Student: The target is a copper-binding protein from a Candidatus Rokubacteria bacterium: MISLARLSGQAPDGPVTMKTSPTDVGIAGFAFGPTKLTIAPGQYVTWTNADDSPHQITLAQSQERSAVLLKGQSHTQAFATAGVYEYTCGLHPNMKGSVEVK

The starting binder is an antibody Fv: VH: QVQLVESGGGVVQPGRSLRLSCAASGFTSRVYYMHWVRQAPGKGLEWVAVILFDSSQKSYIESVKGRFTISRDNSKNTLYLQMNSLRVEDTAVYYCALEDLLAGTGIENWGQGTLVTVSS VL: DVVMTQSPLSLAVTLGQPASISCRSTQSSPKTNINNYLNWFQQRPGQSPRRLIYKASNRASGVPDRFSGSESGTDFTLKISRVEAEDVGLYYCMQDLQPPYTFGQGTKVEIK

Computed backbone of the complex, before any changes:
């Protein structure tokens, strides 16, 4: 809900930033921005792919993976429990990030 | 319709090399894995290796690491398995398989297989 | 490595009767949801494998509705409600959660 409304509402001329909420993570240049994100329990994180290359969010501990994200596509996920959730791009495992829930 | 056709199998002595090929056609996904899966005579299926569509990621079972190399040629839509230092236990029918990552449902298509026999 | 164990390894069934094949993951991580990465394949005599079931319970396109998959924890079941002559062959479960991907040993289904 939050990520969809923020993305749909941003269409200015000139350079476009993908960050419209503190719980958004951009995927650009084979990297996550920010690489470390802190949220409260129950908040949603939205990853949006700005690369031409496909990417996929894969949680390190559970090995669960998102659908493959083509350019402009997003994945949204809630984190109910406090903790540190490390993840990678499942297609490019050297791409790493983390979500800290506290 | 998807077609996968393996070739390059044969009878060789231990320690020798073979290169398998898999010609792929008829699929529309641009994001996929290609796999090699083998089946020893009278035995079960064993996954061997996988390569991402852009060759940026590869993975192998432990028993073939350092001996087998998976690769592909995008211009020919062809998957390869270079098998060096072959052992008797590598004797198997080798299948090429396709996993459409946009569909997200695992391996969907299989070739007919090519037989590799490693014997003295 | 995730080990997949099938039972029975051989099954003789009368035409028109049901058949049931079990597959068990012996040591997946407790944090791993293997259900979404459990597949079933059929291999008829002399043929290549073909996909029957993906994500534990979804039939692949073109697979007859007499085939069904189910799960309970790390136990998975393939059922054939009424075995037909064309169902003779080998059946494999497979996990594709992460490499190395692994198959069960296979179950041979025969008509008695």
């Amino acid at each position: 809900m939050i990520s969809l409304a923020r993305l749909s509402g941003q269409a200015p001329d000139g350079p476009v930033t993908m960050k419209t909420s503190p719980t958004d993570v951009g995927i650009a240049g084979f990297a996550f921005g920010p690489t470390k994100l802190t949220i409260a329990p129950g908040q949603y994180v939205t990853w949006t792919n700005a690369d031409d290359s496909p990417h996929q969010i894969t949680l390190a501990q559970s090995q669960e993976r998102s659908a493959v994200l083509l350019k402009g596509q997003s994945h949204t996920q809630a984190f109910a429990t406090a903790g540190v959730y490390e993840y990678t791009c499942g297609l490019h495992p050297n791409m790493k990030g983390s979500v800290e829930v506290k | 319709q998807v077609q996968l056709v393996e070739s390059g199998g044969g009878v060789v002595q231990p320690g020798r090399s073979l290169r398998l090929s898999c010609a792929a056609s008829g699929f529309t996904s641009r994001v996929y894995y290609m796999h090699w899966v083998r089946q020893a005579p009278g035995k079960g299926l064993e996954w061997v290796a996988v390569i991402l569509f852009d060759s940026s990621q590869k993975s192998y079972i432990e028993s073939v690491k350092g001996r087998f190399t998976i690769s592909r040629d995008n211009s020919k839509n062809t998957l390869y398995l270079q098998m060096n230092s072959l052992r008797v236990e590598d004797t198997a029918v080798y299948y090429c398989a396709l996993e459409d990552l946009l569909a997200g449902t695992g391996i969907e298509n299989w070739g007919q297989g090519t037989l590799v026999t490693v014997s003295s | 490595d995730v080990v997949m164990t099938q039972s029975p390894l051989s099954l003789a069934v009368t035409l028109g009767q049901p058949a049931s094949i079990s597959c068990r993951s012996t040591q997946s991580s407790p944090k791993t949801n293997i259900n979404n990465y459990l597949n079933w394949f059929q291999q008829r005599p002399g043929q290549s494998p073909r996909r029957l079931i993906y994500k534990a319970s979804n039939r692949a396109s073109g697979v007859p509705d007499r085939f069904s998959g189910s799960e309970s924890g790390t136990d998975f079941t393939l059922k054939i409600s009424r075995v037909e002559a064309e169902d003779v062959g080998l059946y494999y479960c497979m996990q594709d959660l992460q490499p190395p991907y692994t198959f069960g040993q296979g179950t041979k289904v025969e008509i008695k």

Where do they meet?

Tutor: The heavy chain rests against target P54, V68, L91 and P93, and the light chain against target Q63, E64 and R65. Numbering is sequential along each chain. Binder residues are marked heavy or light, and unmarked ones are the target's. All structures and effects here are a model's predictions, plausible but unverified.

Student: Heavy Q57 touches P93, while light Y101 has no steady contact. How does heavy Q57Y/light Y101R affect binding?

Tutor: Predicted binding improves greatly, and this becomes the parent sequence on which mutations are made. Heavy Y57 lies across H92, P93 and N94, a loop that may suit a flat ring, while light R101 makes no steady contact. The pose shifts, adding hydrogen bonds from heavy Y33 to the L91 backbone and heavy D54 to S53.

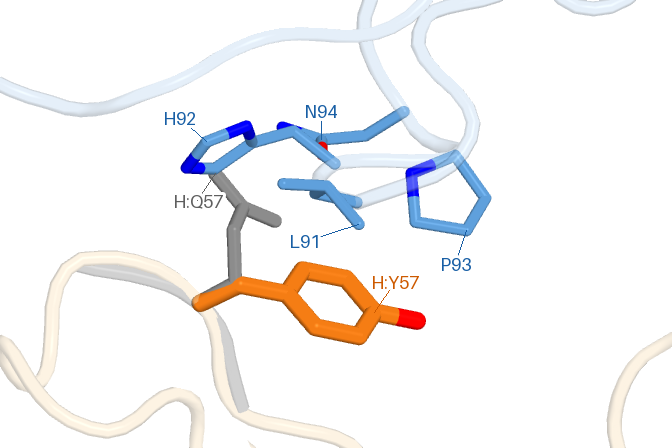
Heavy Q57Y, with the old side chain in gray laid onto the new pose, the new one in orange, and target L91, H92, P93 and N94 in blue. These views use one predicted model apiece and draw its polar contacts as dashes; the discussion ignores those that don't recur across predictions.

Student: Heavy V31 touches P54, and heavy Y57 covers H92 through N94. Does heavy V31E/heavy Y57M make the association less stable?

Tutor: Yes, the modelled association is less stable. Heavy E31 moves to L70, heavy M57 only grazes the loop, and heavy Y33 loses its hydrogen bond. Flexible methionine may hold this loop poorly.

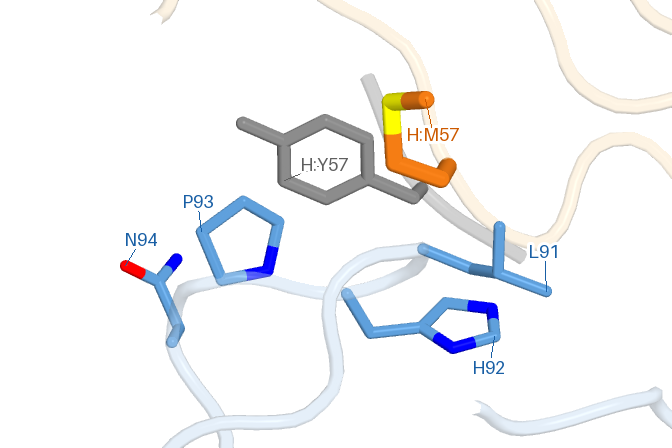
Heavy Y57M beside target L91, H92, P93 and N94.

Student: Heavy L101 touches L91, beside heavy Y57's patch. Does heavy Y57H/heavy L101R strengthen the hold?

Tutor: No, predicted binding stays roughly where it was, and the parent sequence stands. Heavy H57 keeps H92 and P93. Heavy R101 hydrogen-bonds to Q56 and the G90 backbone, but repulsion from nearby R65 may offset that.

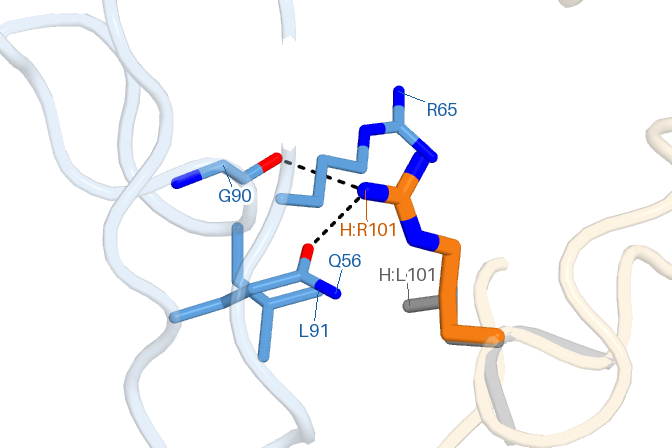
Heavy L101R with target Q56, R65, G90 and L91.

Student: Heavy S56 touches F30 and hydrogen-bonds to S53 and H92, while heavy L101 meets L91. Does heavy S56D/heavy L101R sacrifice strength?

Tutor: Yes, much of the predicted strength goes, and no reliable pose emerges. Since the arginine is tolerated in the previous design, I suspect aspartate, which is charged and larger than serine.

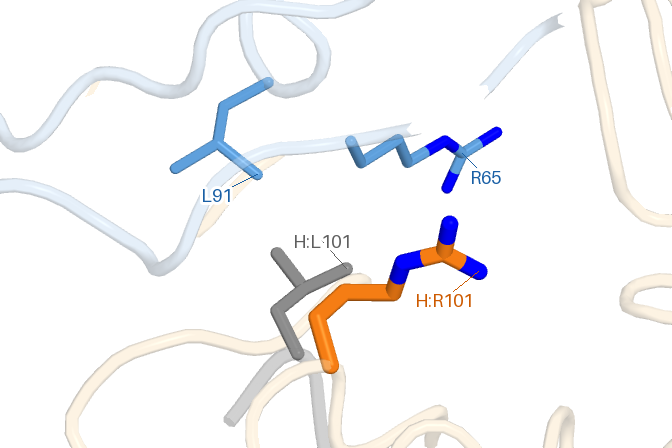
Heavy L101R laid onto the parent's pose, near target R65 and L91.

Student: Light T32 hydrogen-bonds to the Q61 backbone, and heavy Y57 lies against P93. Is heavy Y57W/light T32I an improvement?

Tutor: No, it is a large predicted regression, with no dependable placement. Tryptophan may be too bulky, and isoleucine lacks threonine's hydroxyl. Either could be responsible.

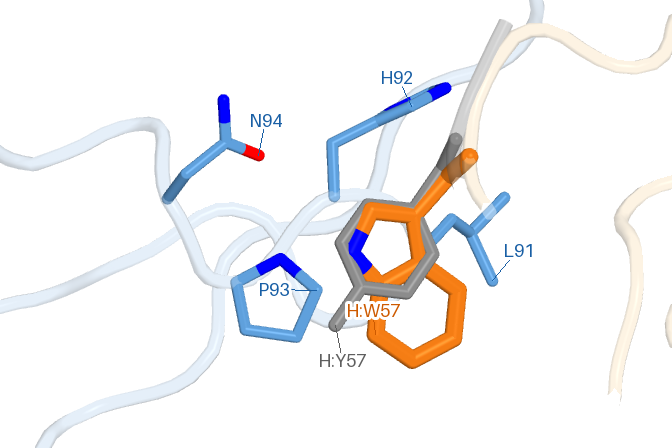
Heavy Y57W with target L91, H92, P93 and N94.

Student: Light Y37 hydrogen-bonds to R65 and the Q63 backbone, as heavy S56 does to S53 and H92. Does heavy S56N/light Y37R make the binder stickier?

Tutor: No, it is predicted to be far less sticky, and its pose is uncertain. Arginine may repel R65, and asparagine may not fit where serine does.

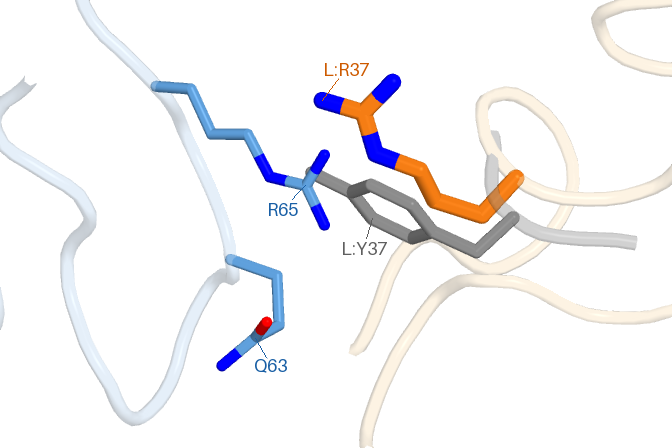
Light Y37R beside target Q63 and R65.

Student: Heavy R30 grazes L70, and light I34 has no steady contact. What is the outcome of heavy R30K/light I34S?

Tutor: Predicted binding improves, making this the parent sequence. Neither new residue steadily touches the target, so the benefit looks indirect. Light D96 gains a salt bridge and a backbone hydrogen bond with R65, while light Y37 loses its hydrogen bonds.

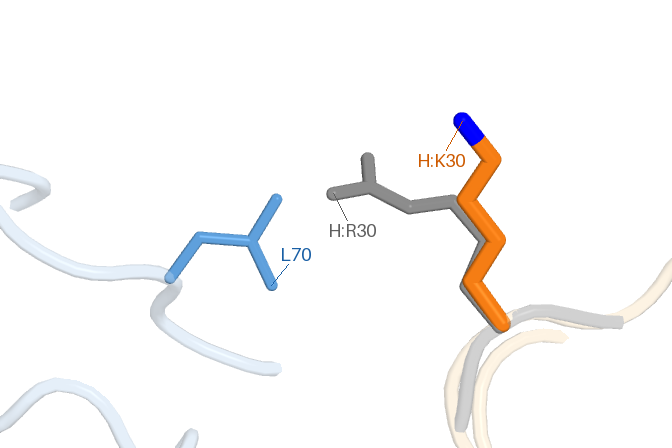
Heavy R30K near target L70.

Student: Heavy Y33 touches L91 and hydrogen-bonds to its backbone, while heavy E99 has no steady contact. Does heavy Y33F/heavy E99Q destabilize the association?

Tutor: Yes, computed stability falls sharply. The pose differs, and heavy F33 still touches L91 but cannot form the hydrogen bond. The missing hydroxyl probably matters, though heavy Q99 could act indirectly.

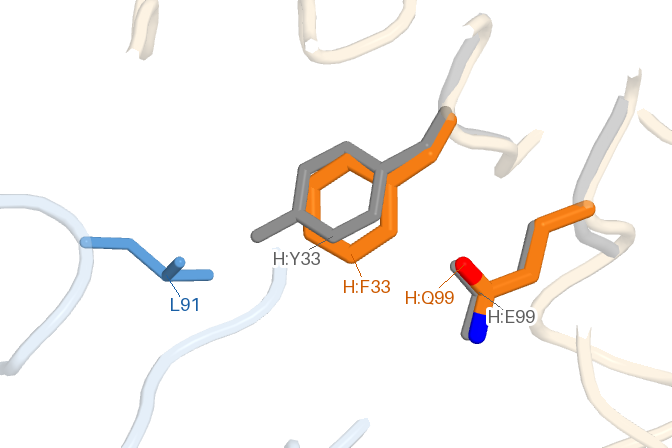
Heavy Y33F/heavy E99Q with target L91, the old binder laid onto the new pose.

Student: Heavy L52 and heavy Y57 both touch H92. Does heavy L52H/heavy Y57F strengthen the hold?

Tutor: No, predicted binding gets much weaker, with no trustworthy pose. A polar ring may fit leucine's place badly, or tyrosine's hydroxyl may be missed.

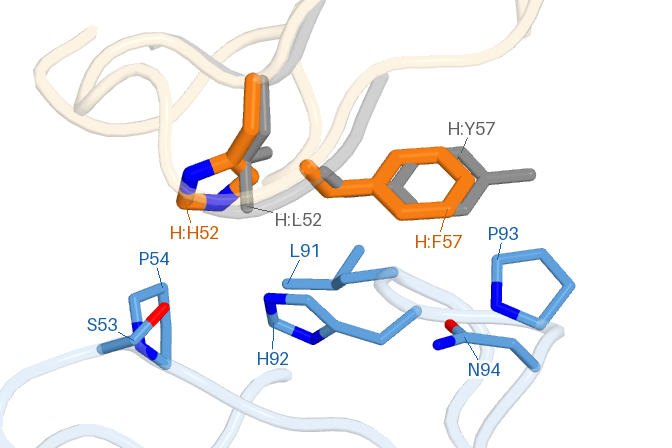
Heavy L52H/heavy Y57F laid onto the parent's pose, with target S53, P54 and L91 through N94.

Student: Light P30 brushes Q61, and light N33 brushes S62. Does light P30V/light N33R sacrifice strength?

Tutor: Yes, the predicted loss is large. Light V30 has no steady contact, and the light R33 backbone bonds to E64, but light D96 loses its salt bridge. Replacing proline and adding charge may reshape this binder loop.

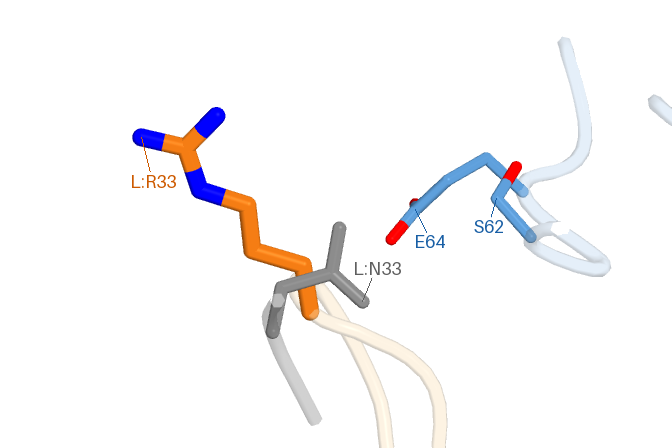
Light N33R with target S62 and E64.

Student: Heavy Y57 spans H92 through N94, and light R101 has no steady contact. Is reverting them, heavy Y57Q/light R101Y, an improvement?

Tutor: No, the model predicts a large regression. Heavy Q57 reaches only P93, and light Y101 stays off the target. Heavy Y33 loses L91 and heavy S56 loses its bond to S53, suggesting that heavy Y57 helps seat its neighbours.

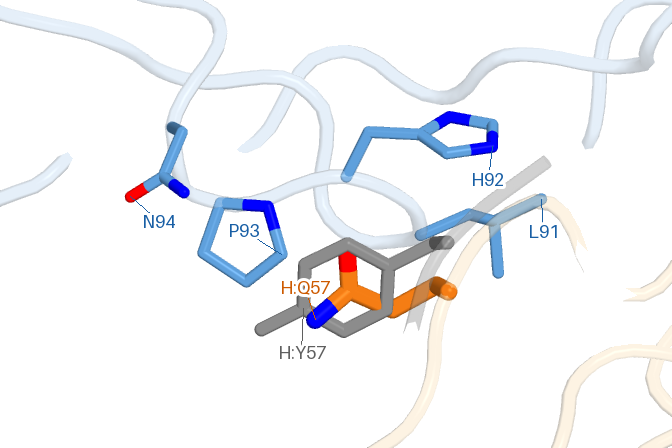
Heavy Y57Q beside target L91, H92, P93 and N94.

Student: Heavy Y33 holds L91, and heavy L52 touches H92. Is heavy Y33H/heavy L52G stickier?

Tutor: No, it is less sticky in the model. Heavy H33 only grazes L91, and heavy G52 loses contact. The pose shifts, bringing heavy F53 against L91 and H92, perhaps filling the gap, while hydrogen bonds to S53 disappear.

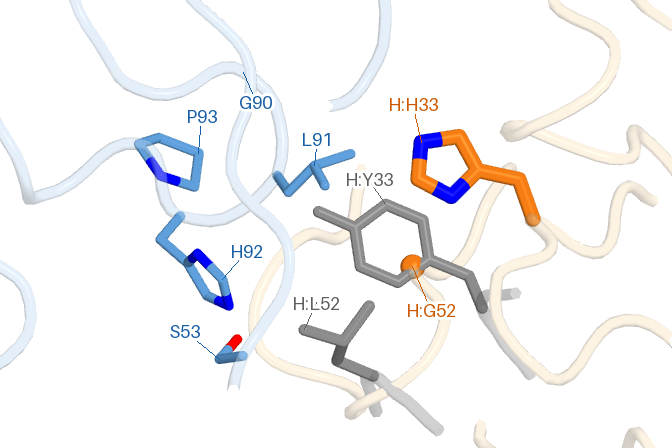
Heavy Y33H/heavy L52G with target S53 and G90 through P93.

Student: Light Y37 rests on Q63 and R65, and heavy Y57 on H92 through N94. How does heavy Y57S/light Y37W fare?

Tutor: Predicted binding is about unchanged, so the parent sequence stays. Light W37 keeps R65. Heavy S57 touches H92 and hydrogen-bonds to the L91 backbone, possibly replacing the bond that heavy Y33 loses.

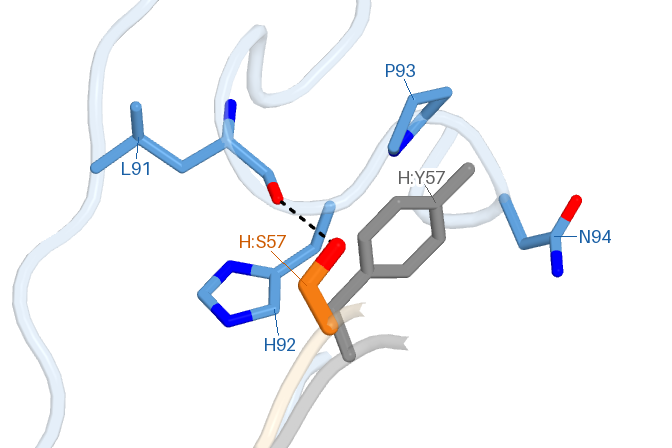
Heavy Y57S with target L91, H92, P93 and N94.

Student: Heavy Y57 covers that same loop, while light S34 has no steady contact. Does heavy Y57F/light S34G make the association less stable?

Tutor: Yes, it is predicted to be far less stable. Yet heavy F57 keeps tyrosine's contacts and light G34 brushes S62, so the contacts don't explain it. The lost hydroxyl or glycine's flexibility might.

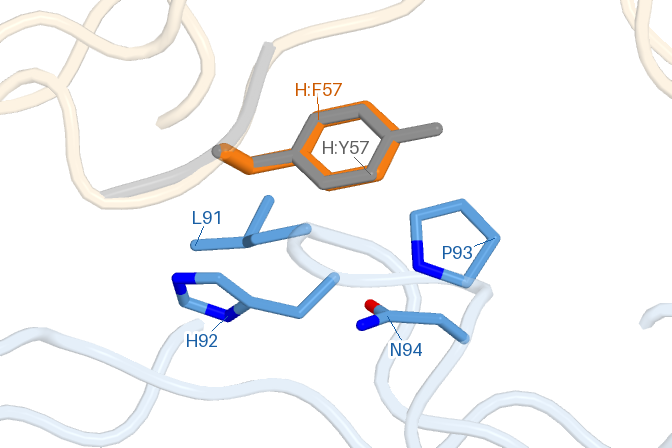
Heavy Y57F beside target L91, H92, P93 and N94.

Student: Heavy L52 touches H92, and light D96 pairs with R65. Does heavy L52D/light D96Q strengthen the hold?

Tutor: No, computed binding is much weaker, and the pose is unresolved. Aspartate puts charge into a hydrophobic contact, and glutamine cannot form a salt bridge, so both may hurt.

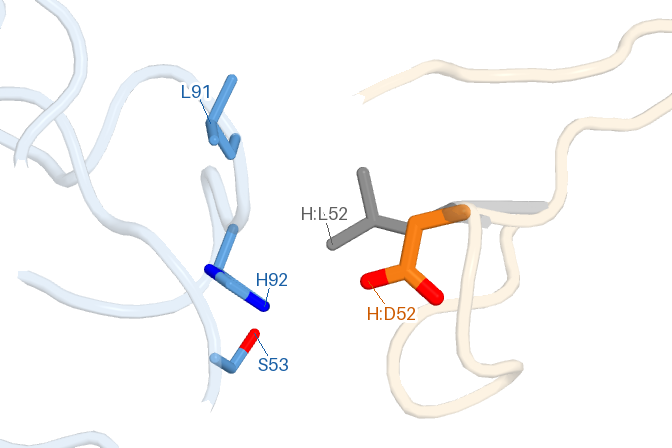
Heavy L52D laid onto the parent's pose, near target S53, L91 and H92.

Student: Heavy Y33 holds L91, and heavy F53 lies on P54. Does heavy Y33H/heavy F53Y sacrifice strength?

Tutor: Yes, predicted strength drops steeply, with no reliable pose. Histidine may fall short of the L91 backbone, and a hydroxyl may be awkward beside nonpolar P54.

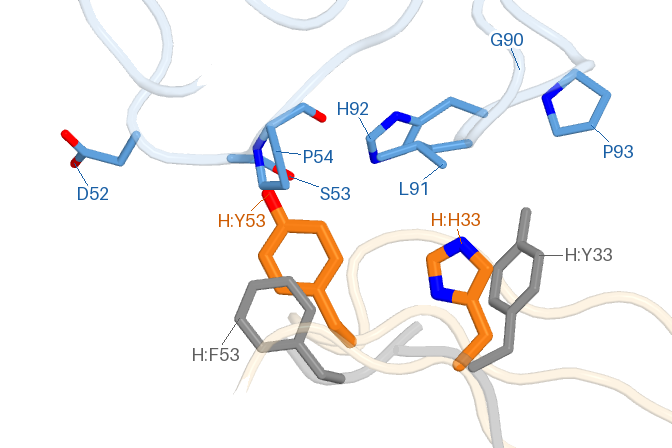
Heavy Y33H/heavy F53Y laid onto the parent's pose, with target D52 through P54 and G90 through P93.

Student: Heavy V31 touches P54, and light Y37 touches Q63 and R65. Is heavy V31Y/light Y37Q an improvement?

Tutor: No, it is a large computed regression. Heavy Y31 adds L70, but light Q37 scarcely reaches R65, and heavy S56 loses its bond to S53. R65 may prefer an aromatic face to lie against.

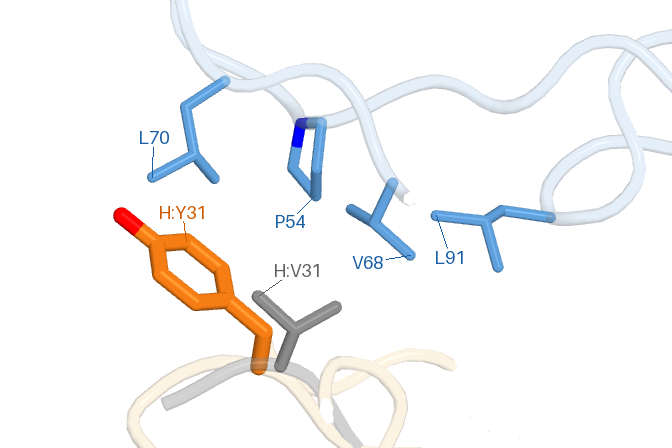
Heavy V31Y with target P54, V68, L70 and L91.

Student: Neither light K31 nor light R101 steadily touches the target. Does light K31N/light R101Y make the binder stickier?

Tutor: Yes, it is predicted to be stickier and becomes the parent sequence. Light N31 grazes Q61, and light Y101 has no steady contact. Light Y37 bonds to the Q63 backbone, the light L97 backbone bonds to R65, and light Q98 meets P93, although light D96 loses its salt bridge. Shedding positive charge may help the light chain settle near R65.

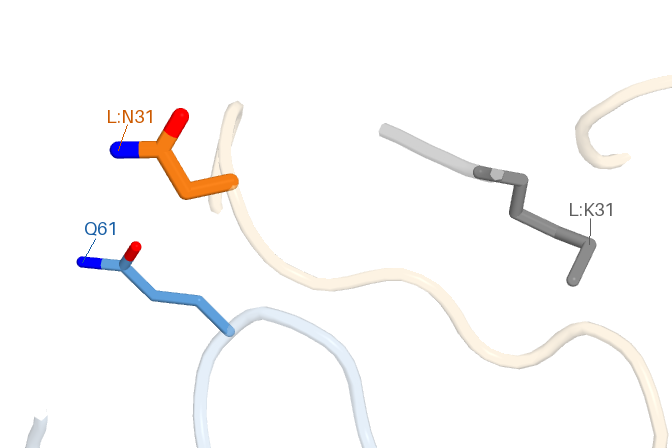
Light K31N near target Q61, the old binder laid onto the new pose.

Student: Which design is best overall?

Tutor: That one, with far better predicted binding than the start. It carries heavy R30K/heavy Q57Y/light K31N/light I34S: VH: QVQLVESGGGVVQPGRSLRLSCAASGFTSKVYYMHWVRQAPGKGLEWVAVILFDSSYKSYIESVKGRFTISRDNSKNTLYLQMNSLRVEDTAVYYCALEDLLAGTGIENWGQGTLVTVSS VL: DVVMTQSPLSLAVTLGQPASISCRSTQSSPNTNSNNYLNWFQQRPGQSPRRLIYKASNRASGVPDRFSGSESGTDFTLKISRVEAEDVGLYYCMQDLQPPYTFGQGTKVEIK

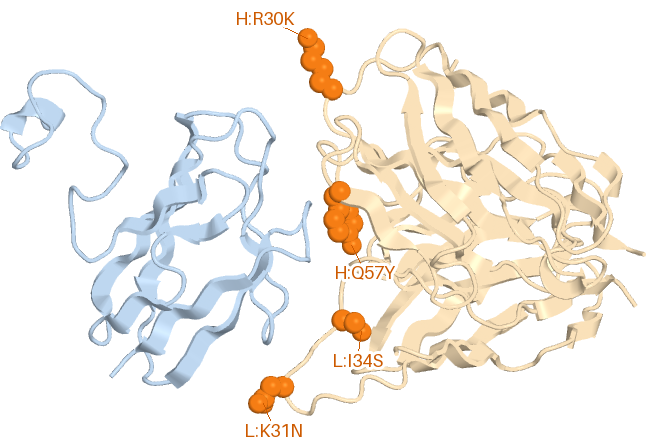
The whole final complex, with the target pale blue, the binder pale orange and side chains that differ from the start as orange spheres.

Student: What does this target want from a binder?

Tutor: The mutations come in pairs, so individual roles are inferred. The predictions favor tyrosine at heavy 57 across H92 through N94, though histidine and serine are tolerated in their pairings. They favor heavy Y33 bonding to the L91 backbone, hydrophobic heavy L52 against H92, and heavy D54 and small, polar heavy S56 bonding to S53. Nonpolar heavy V31 and heavy F53 cover P54, while heavy L101 and heavy L102 meet L91 and V68. R65 appears to suit an aromatic residue at light 37, and a salt bridge to it is dispensable.

The predictions disfavor designs that replace heavy Y33 or heavy L52, enlarge heavy S56, remove the ring at light 37, or put tryptophan, phenylalanine, methionine or glutamine at heavy 57. At the edge of the interface, they favor designs with small polar residues at light 31 and light 34.